The target is a bacterial YtkA-like domain-containing protein, possibly a single domain of a longer chain, and the binder is a nanobody of 113 residues.

Target sequence: MSSRMNSVPDELDTSTSLLSENGLFKVTYSIPDEPIPINTMQSWILHVETPDGLPVENAQINVDGDMPQHGHGLPTRPQVTEYLGNGDYKVEGLKFHMQGWWIVEFDITAQDKSDHVTFNLVLTQ

Starting nanobody: QVQLQESGGGLVQPGGSLRLSCAASGTPLSRYGLGWYRQAPGKERELVASILRYDYKIYAESVEGRFTISRDNVKNTLYLQMNSLKPEDTAMYYCRDFTTKSWGQGTQVTVSS

Folding the sequences together gives this model.
Amino acid sequence: MSSRMNSVPDELDTSTSLLSENGLFKVTYSIPDEPIPINTMQSWILHVETPDGLPVENAQINVDGDMPQHGHGLPTRPQVTEYLGNGDYKVEGLKFHMQGWWIVEFDITAQDKSDHVTFNLVLTQ
Amino acid sequence: QVQLQESGGGLVQPGGSLRLSCAASGTPLSRYGLGWYRQAPGKERELVASILRYDYKIYAESVEGRFTISRDNVKNTLYLQMNSLKPEDTAMYYCRDFTTKSWGQGTQVTVSS
């Protein structure tokens, strides 16, 4: 309704695979059906490996997100619910209730090392 | 628990400049995402500038070319340099850390002759 300037940034890096901030992990997310659905509870597969491609097992992973343009977080509390083997973790409880720019963040702790990775999503109808 | 404090607001004539500061205490500012927001009377709060990892900066179209966001990790402070100010820039300005979801209390900027 109100046509506030839709200022979704045009040049965001929306890669689905990134190196974590300190370079400790290479992190990739995948979803069963693209595009990412709006306002629908969903699950992701998060793959975590070392930079040389070795799977990272037994990681503790925290999931969070935010919508910077609106200054609010996720409407849900996603979490890793299962280790699937080969560095794959099932993330359940994600829901993006609005179109626009979201960030999804993962804090990863494994082998007494911790790092952080942030993904950008641009969700449109 | 991070606490954010904005400062540097004030009354300025059109065409003038101000530099806002957002000092963090308790924990360091996140390196992953920070922003400056503003809220004018009767309007919704809007994001005007953000700084992401690797100092990638994003500006609202209404302020691009006039405002510059920056950070000083040694001083644990986020800045907004505001040049060529216009009456429509009048608002309460807030900083926000996208990771901790923390907000400051705001600093008033008033651009008036």
């Amino acid at each position: 309704m109100s046509s506030r300037m839709n200022s979704v940034p045009d040049e965001l890096d929306t890669s689905t695979s990134l190196l974590s901030e300190n370079g400790l992990f290479k992190v990739t997310y995948s979803i069963p059906d693209e595009p990412i659905p709006i306002n629908t509870m969903q699950s992701w597969i998060l793959h975590v490996e070392t930079p040389d491609g070795l799977p990272v097992e037994n990681a503790q992973i925290n999931v969070d997100g935010d919508m910077p343009q609106h200054g609010h977080g996720l409407p849900t509390r996603p979490q890793v619910t299962e280790y699937l083997g080969n560095g794959d973790y099932k993330v359940e409880g994600l829901k993006f209730h609005m179109q626009g720019w979201w960030i999804v963040e993962f804090d990863i702790t494994a082998q007494d090392k911790s790092d952080h990775v942030t993904f950008n999503l641009v969700l449109t109808q | 628990q991070v606490q954010l404090q904005e400062s540097g607001g004030g009354l300025v004539q059109p065409g003038g400049s101000l530099r806002l500061s957002c000092a963090a205490s308790g924990t360091p500012l996140s390196r992953y995402g920070l922003g400056w927001y503003r809220q004018a009377p009767g309007k919704e709060r809007e994001l005007v500038a953000s700084i992401l990892r690797y100092d990638y900066k994003i500006y609202a179209e209404s302020v691009e070319g006039r405002f510059t966001i920056s950070r000083d990790n040694v001083k644990n402070t986020l800045y907004l340099q505001m040049n060529s100010l216009k009456p429509e820039d009048t608002a309460m300005y807030y900083c926000r850390d996208f990771t901790t979801k923390s907000w400051g209390q705001g600093t008033q900027v008033t651009v008036s002759s």

The site spans strands, loops and short helical stretches of the target. It mixes acidic residues (D13, E21, D64, D66, E105) with nonpolar ones (P9, L18, P68, W101, I103). Numbering runs sequentially along each chain and follows no antibody scheme. All structures and effects were computed, with designs judged by interface scores and not by experiment. Each variant was made from the best design so far, called the reference, and compared with it. Substitutions are always in the nanobody.

The first variant carried G33N in CDR1, where the glycine had no steady contact with the target. It was predicted to boost binding greatly and became the reference. The new asparagine hydrogen-bonded to the target's E105 and T118, while the nearby binder residue R31 gained a salt bridge to E21 and a hydrogen bond to N22. A short amide side chain probably suits this spot because it reaches polar strand residues without adding much bulk.

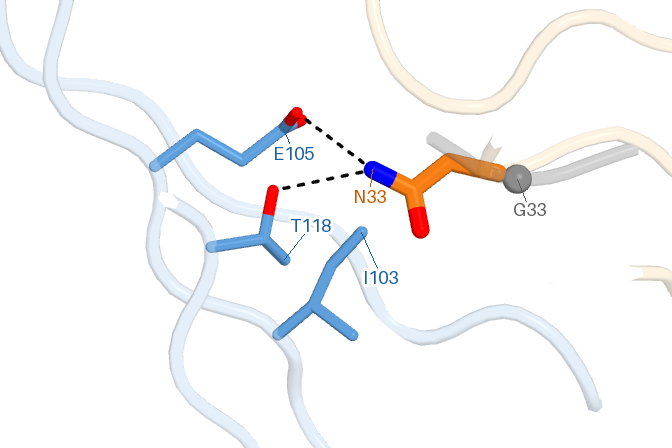
G33N beside target I103, E105 and T118, with the old residue in gray, the new one in orange and the target's residues in blue. Throughout, dashed lines are the polar contacts of just the one model drawn; the text counts only contacts that most of the models share.

F98A and T99S came together in CDR3. F98 had rested against the target's P68 and I103, and T99 had touched and hydrogen-bonded to E105. The variant was a far poorer predicted binder and could not be placed reliably on the target. Both substitutions remove nonpolar surface, a ring in one case and a methyl group in the other, and either loss may have mattered.

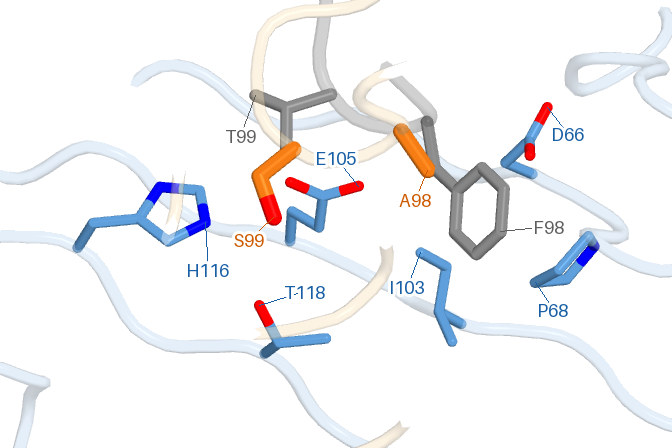
F98A and T99S with target D66, P68, I103, E105, H116 and T118.

Y32R in CDR1 was paired with Y56V in CDR2. Y32 had lain against the target's E21, and Y56 had hydrogen-bonded to the backbone of E11. The pair was expected to reduce affinity sharply, and no dependable binding arrangement emerged. Arginine might seem a natural partner for glutamate, but its flexible chain may be a poor replacement for a flat ring. The separate effects remained unresolved.

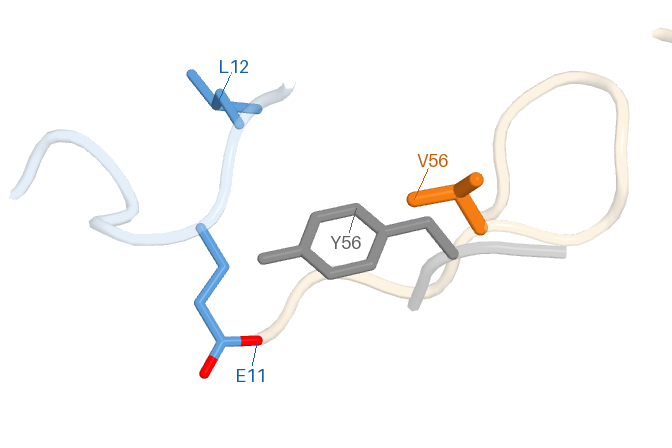
Y56V near target E11 and L12.

R31K exchanged one positive residue for another in CDR1. The arginine had touched the target's E21, formed a salt bridge with it and hydrogen-bonded to N22. This variant was inferior by the score. Lysine still touched E21 but kept neither polar interaction, which suggests that arginine's broad guanidinium group supplied a geometry that charge alone could not.

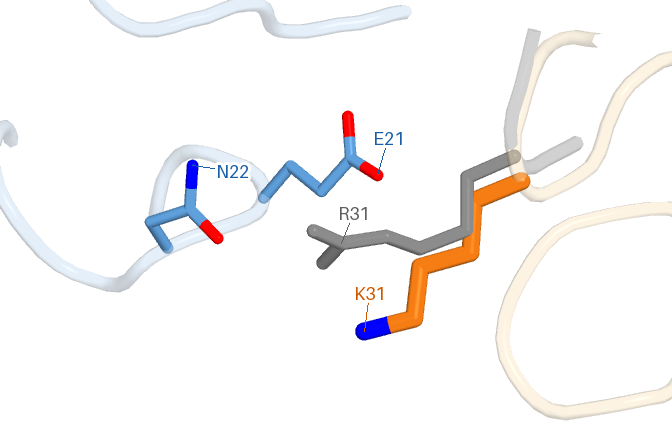
R31K with target E21 and N22.

Y56G was combined with R96F in CDR3. Y56 had bonded to the target's E11 backbone, while R96 had formed a salt bridge with D66 and lain against G71. Together they were predicted to destabilize the complex severely, leaving its geometry uncertain. Phenylalanine cannot pair with an aspartate's charge, a plausible cost, although the glycine may also have loosened CDR2.

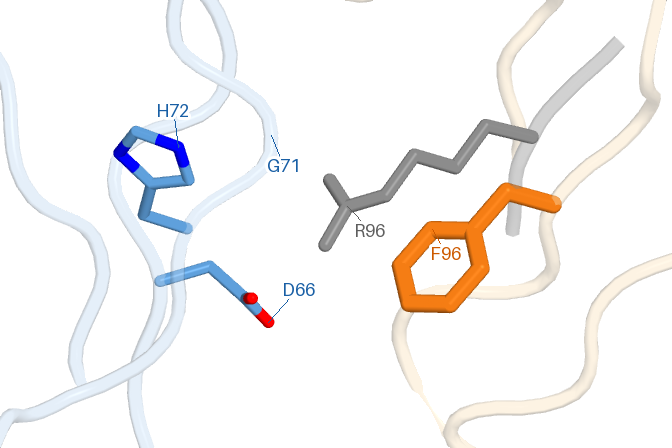
R96F near target D66, G71 and H72.

R96K and F98Y were both conservative substitutions. R96 had engaged the target's D66 and G71, and F98 had covered P68 and I103. Predicted binding fell steeply, and the nanobody found no convincing position. Lysine may have missed the arginine's geometry, or tyrosine's hydroxyl may have been unwelcome against a nonpolar patch.

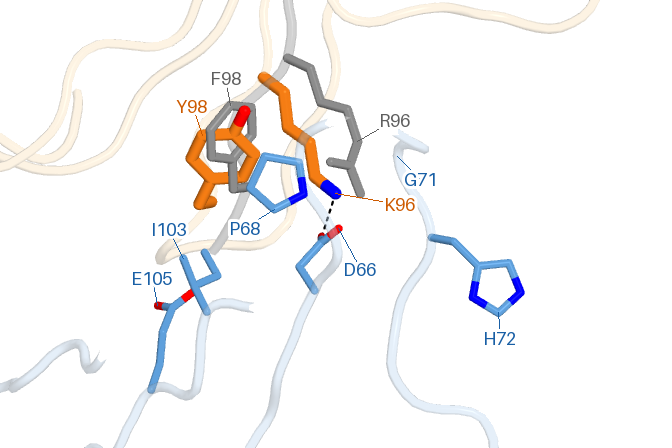
R96K and F98Y with target D66, P68, G71, H72, I103 and E105.

I58V removed a single carbon from a CDR2 side chain that had touched the target's P9 and W101. It was expected to reduce affinity substantially. Valine kept the contact with P9 but no longer reached W101. Isoleucine probably fills this nonpolar space better, though the lost contact is a modest explanation for so large an effect.

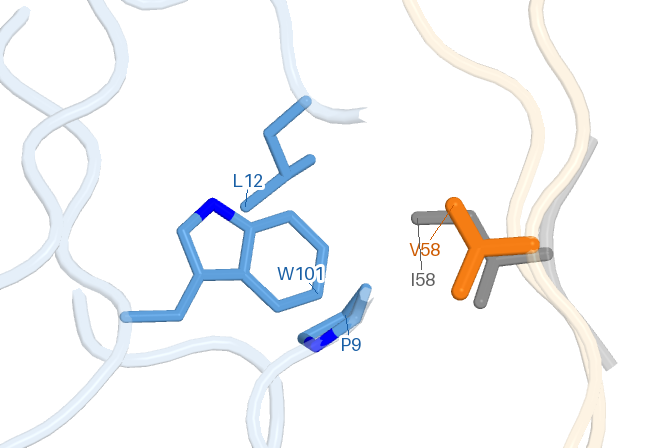
I58V with target P9, L12 and W101.

D55G and Y56V altered neighbors in CDR2. D55 had made no steady target contact, and Y56 had bonded to the backbone of E11. The variant was a better predicted binder and became the reference, so both substitutions joined G33N. Neither new residue touched the target steadily. Instead, the binder's R53 gave up a hydrogen bond to the L19 backbone, gained a salt bridge with D13 and bonded to the backbones of D13 and T118. The binder's R31 also drew away from E21. Glycine's flexibility, the removal of a negative charge near an acidic surface or the smaller valine could have let the loop resettle, and neither substitution can take the credit alone.

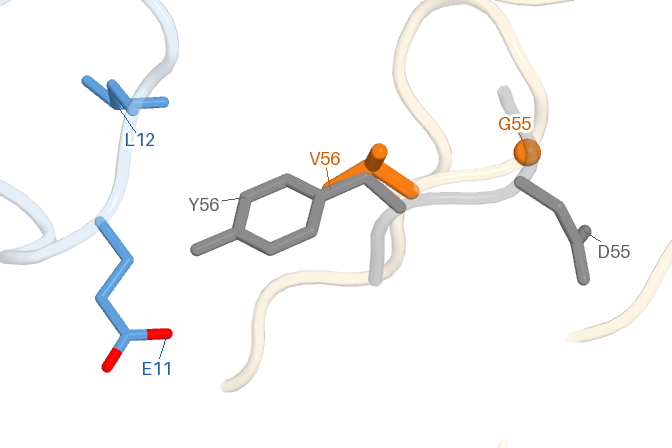
D55G and Y56V near target E11 and L12.

K57T changed a CDR2 lysine that had no steady contact with the target. It was predicted to diminish binding greatly. Threonine only grazed the target's E11, and the binder's T99 picked up a contact with H116, but N33 lost its hydrogen bond to E105 and R53 lost its hold on D13. The lysine may have helped indirectly, through loop shape or a general attraction to the acidic site.

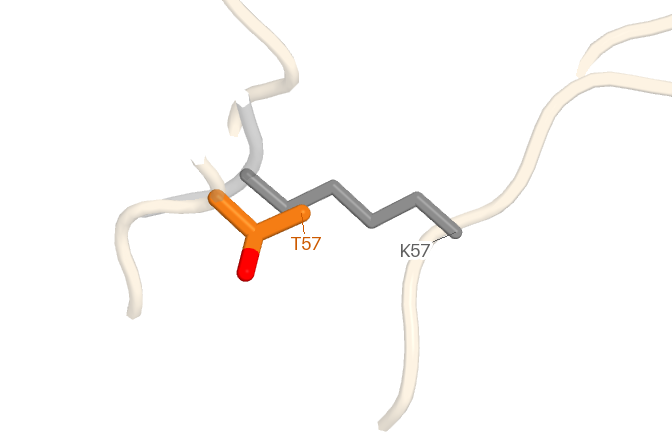
K57T, with no target residue close enough to be drawn.

I58N put a polar side chain in place of the isoleucine, which in this reference touched only the target's P9. The variant was far inferior by the score and had no well-defined placement. Asparagine is similar in size, but its amide is probably a poor match for a nonpolar proline ring.

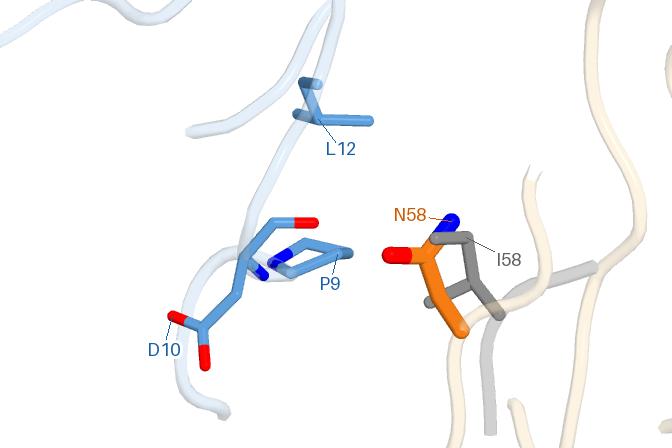
I58N near target P9, D10 and L12.

I58S and F98H altered the residues that had met the target's P9 and its P68 and I103, respectively. A large loss of affinity was expected, and the model could not settle on how the proteins met. Both substitutions bring polar groups to nonpolar surfaces, so either could have been responsible.

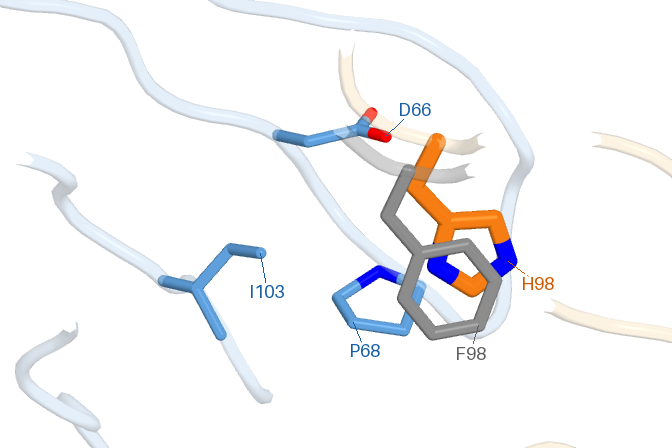
F98H near target D66, P68 and I103.

Y32T was tried with K57T. Y32 had rested on the target's E21, while K57 had no steady partner. This combination was a much poorer predicted binder. T32 made no steady contact and T57 merely brushed E11. The binder's R53 lost its interactions with D13 and its contact with L18, and renewed contacts of R31 with E21 and I58 with W101 did not compensate. Since K57T had been very costly alone, the result says little about position 32.

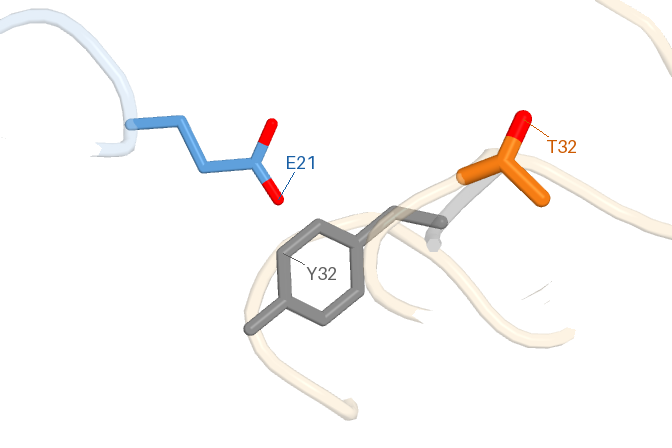
Y32T beside target E21.

F98V replaced the ring lying over the target's P68 and I103 with a small branched side chain. It was predicted to destabilize the complex markedly, and no trustworthy arrangement was found. As a lone substitution that stayed nonpolar, it suggests that this position needs the size or flat shape of phenylalanine as well as its hydrophobicity.

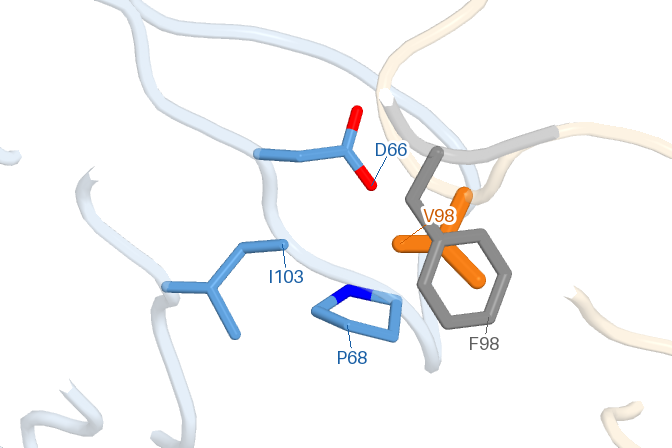
F98V, laid onto the reference's pose, with target D66, P68 and I103.

P28I in CDR1 accompanied I58N. P28 had no steady target contact, and I58 had touched the target's P9. The pair was expected to reduce affinity greatly, with the binding geometry left unclear. I58N had done the same alone, so P28I offered no evident rescue and its own effect stayed unknown.

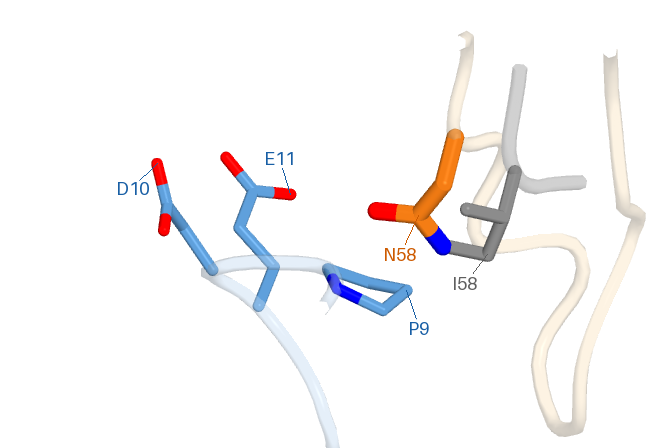
I58N near target P9, D10 and E11.

Y54S shortened a CDR2 residue that had hydrogen-bonded to the backbone of the target's L19. By the score, it was far inferior. Serine made no steady contact. The binder's R53 left D13 for a salt bridge with E21, and R31 lost its bond to N22, although I58 reached W101 again. Tyrosine's length and bulk probably helped hold this part of the interface in register.

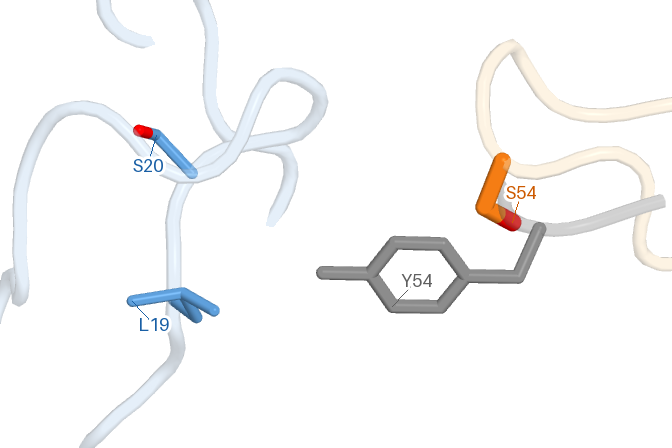
Y54S with target L19 and S20.

R31K and I58N were then combined. In this reference R31 had hydrogen-bonded to the target's N22, and I58 had lain against P9. The variant was predicted to diminish binding heavily and could not be positioned with confidence. Each substitution had been unfavorable alone, and the polar residue at 58 was probably enough to explain the result.

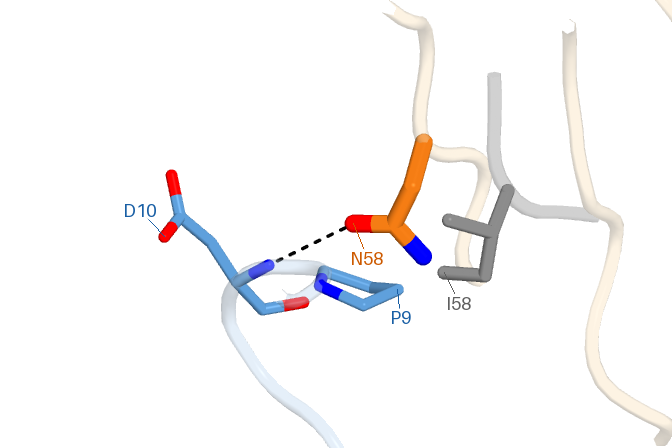
I58N near target P9 and D10.

L52F in CDR2 came with T99L. L52 had touched the target's W101, and T99 had hydrogen-bonded to E105. The complex was predicted to be much less stable, and its structure was uncertain. Leucine has no hydroxyl to offer the glutamate, and phenylalanine may have crowded the tryptophan, but these possibilities could not be separated.

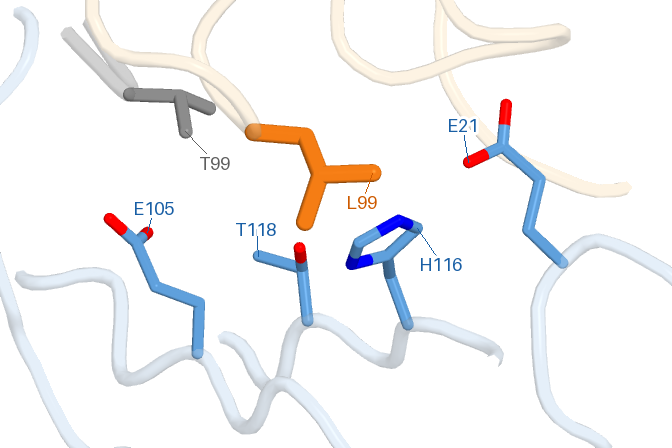
T99L near target E21, E105, H116 and T118.

L52W and F98M changed the residues facing the target's W101 and its P68 and I103, respectively. The result was a far poorer predicted binder, and the nanobody shifted on the target. W52 spread over P68, W101 and I103, while M98 touched only P68. The binder's N33 lost its bond to E105 and R53 lost D13. New hydrogen bonds from R31 to the E21 backbone and R53 to the L19 backbone, and a contact between Y54 and D13, did not make up for this. The bulky tryptophan may have taken over part of the patch at the expense of the surrounding polar interactions.

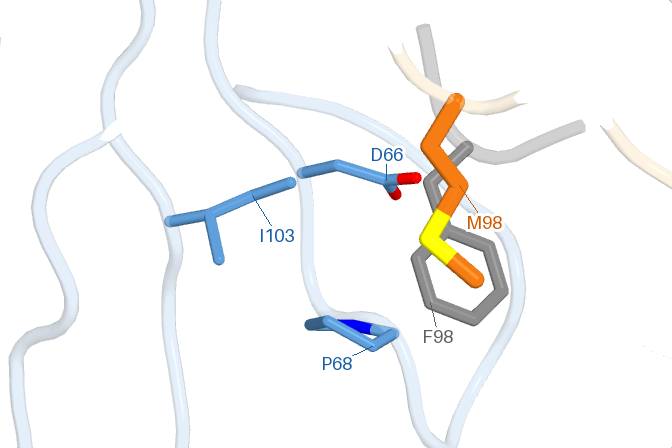
F98M with target D66, P68 and I103.

T100S removed a methyl group from a CDR3 residue with no steady target contact. Predicted binding was essentially unchanged, and the reference was kept. Serine made no steady contact either, so the methyl group appears to have mattered little.

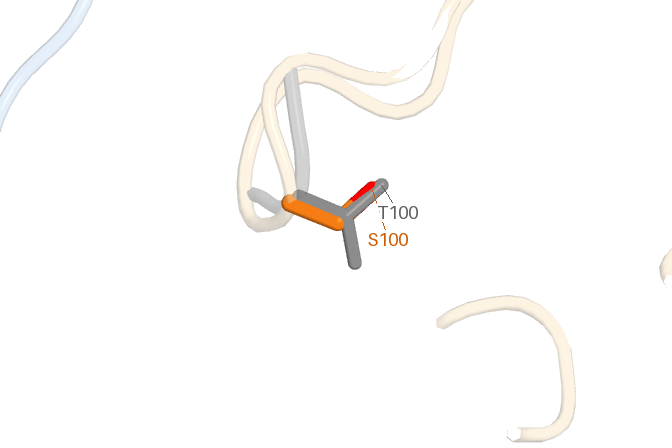
T100S, with no target residue near enough to be drawn.

The best design overall carried G33N, D55G and Y56V. It was a far better predicted binder than the starting nanobody, although its modelled interface was only moderately confident.

Final nanobody: QVQLQESGGGLVQPGGSLRLSCAASGTPLSRYNLGWYRQAPGKERELVASILRYGVKIYAESVEGRFTISRDNVKNTLYLQMNSLKPEDTAMYYCRDFTTKSWGQGTQVTVSS

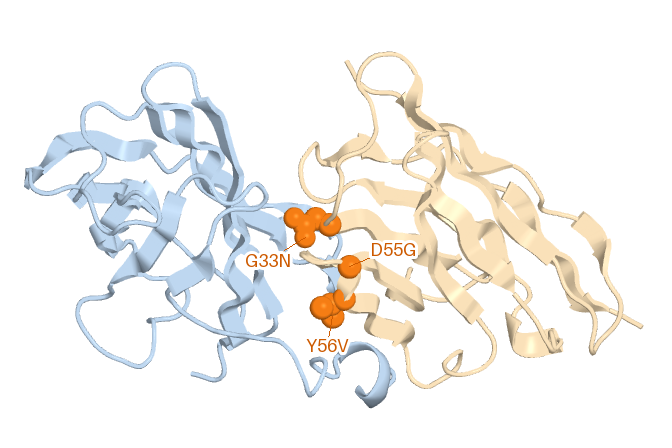
The whole final complex, with the target in pale blue, the binder in pale orange and side chains that differ from the start as orange spheres.

For this target, the predictions favor closely fitted nonpolar contacts surrounded by polar groups that meet its acidic residues. On the nonpolar side, they favor phenylalanine at binder position 98 over the target's P68 and I103, and isoleucine at 58 against P9. Smaller side chains fared badly at both positions, as did a polar one at 58. Leucine at 52 meets the target's W101, and larger rings there were unfavorable, though tested only alongside other substitutions.

On the polar side, the clearest gain came from asparagine at 33, which bonds to the target's E105 and T118. The predictions also favor arginine over lysine at 31 near N22, tyrosine at 54 for the L19 backbone, and glycine and valine together at 55 and 56, with R53 reaching D13. The binder's Y32 against E21, R96 paired with D66 and T99 bonded to E105 are reasonable to keep, though none was changed alone. Its K101 pairs with the target's D64 and D66, and framework residues Y37, L47 and W103 meet the stretch from P68 to G71, but these were never varied.

The predictions argue against disturbing the link between the binder's R53 and the target's D13, which vanished in several much poorer variants, and against trading established polar interactions for more bulk. They also caution against treating a residue without contacts as free to change: T100 tolerated serine, but replacing K57 with threonine was very costly.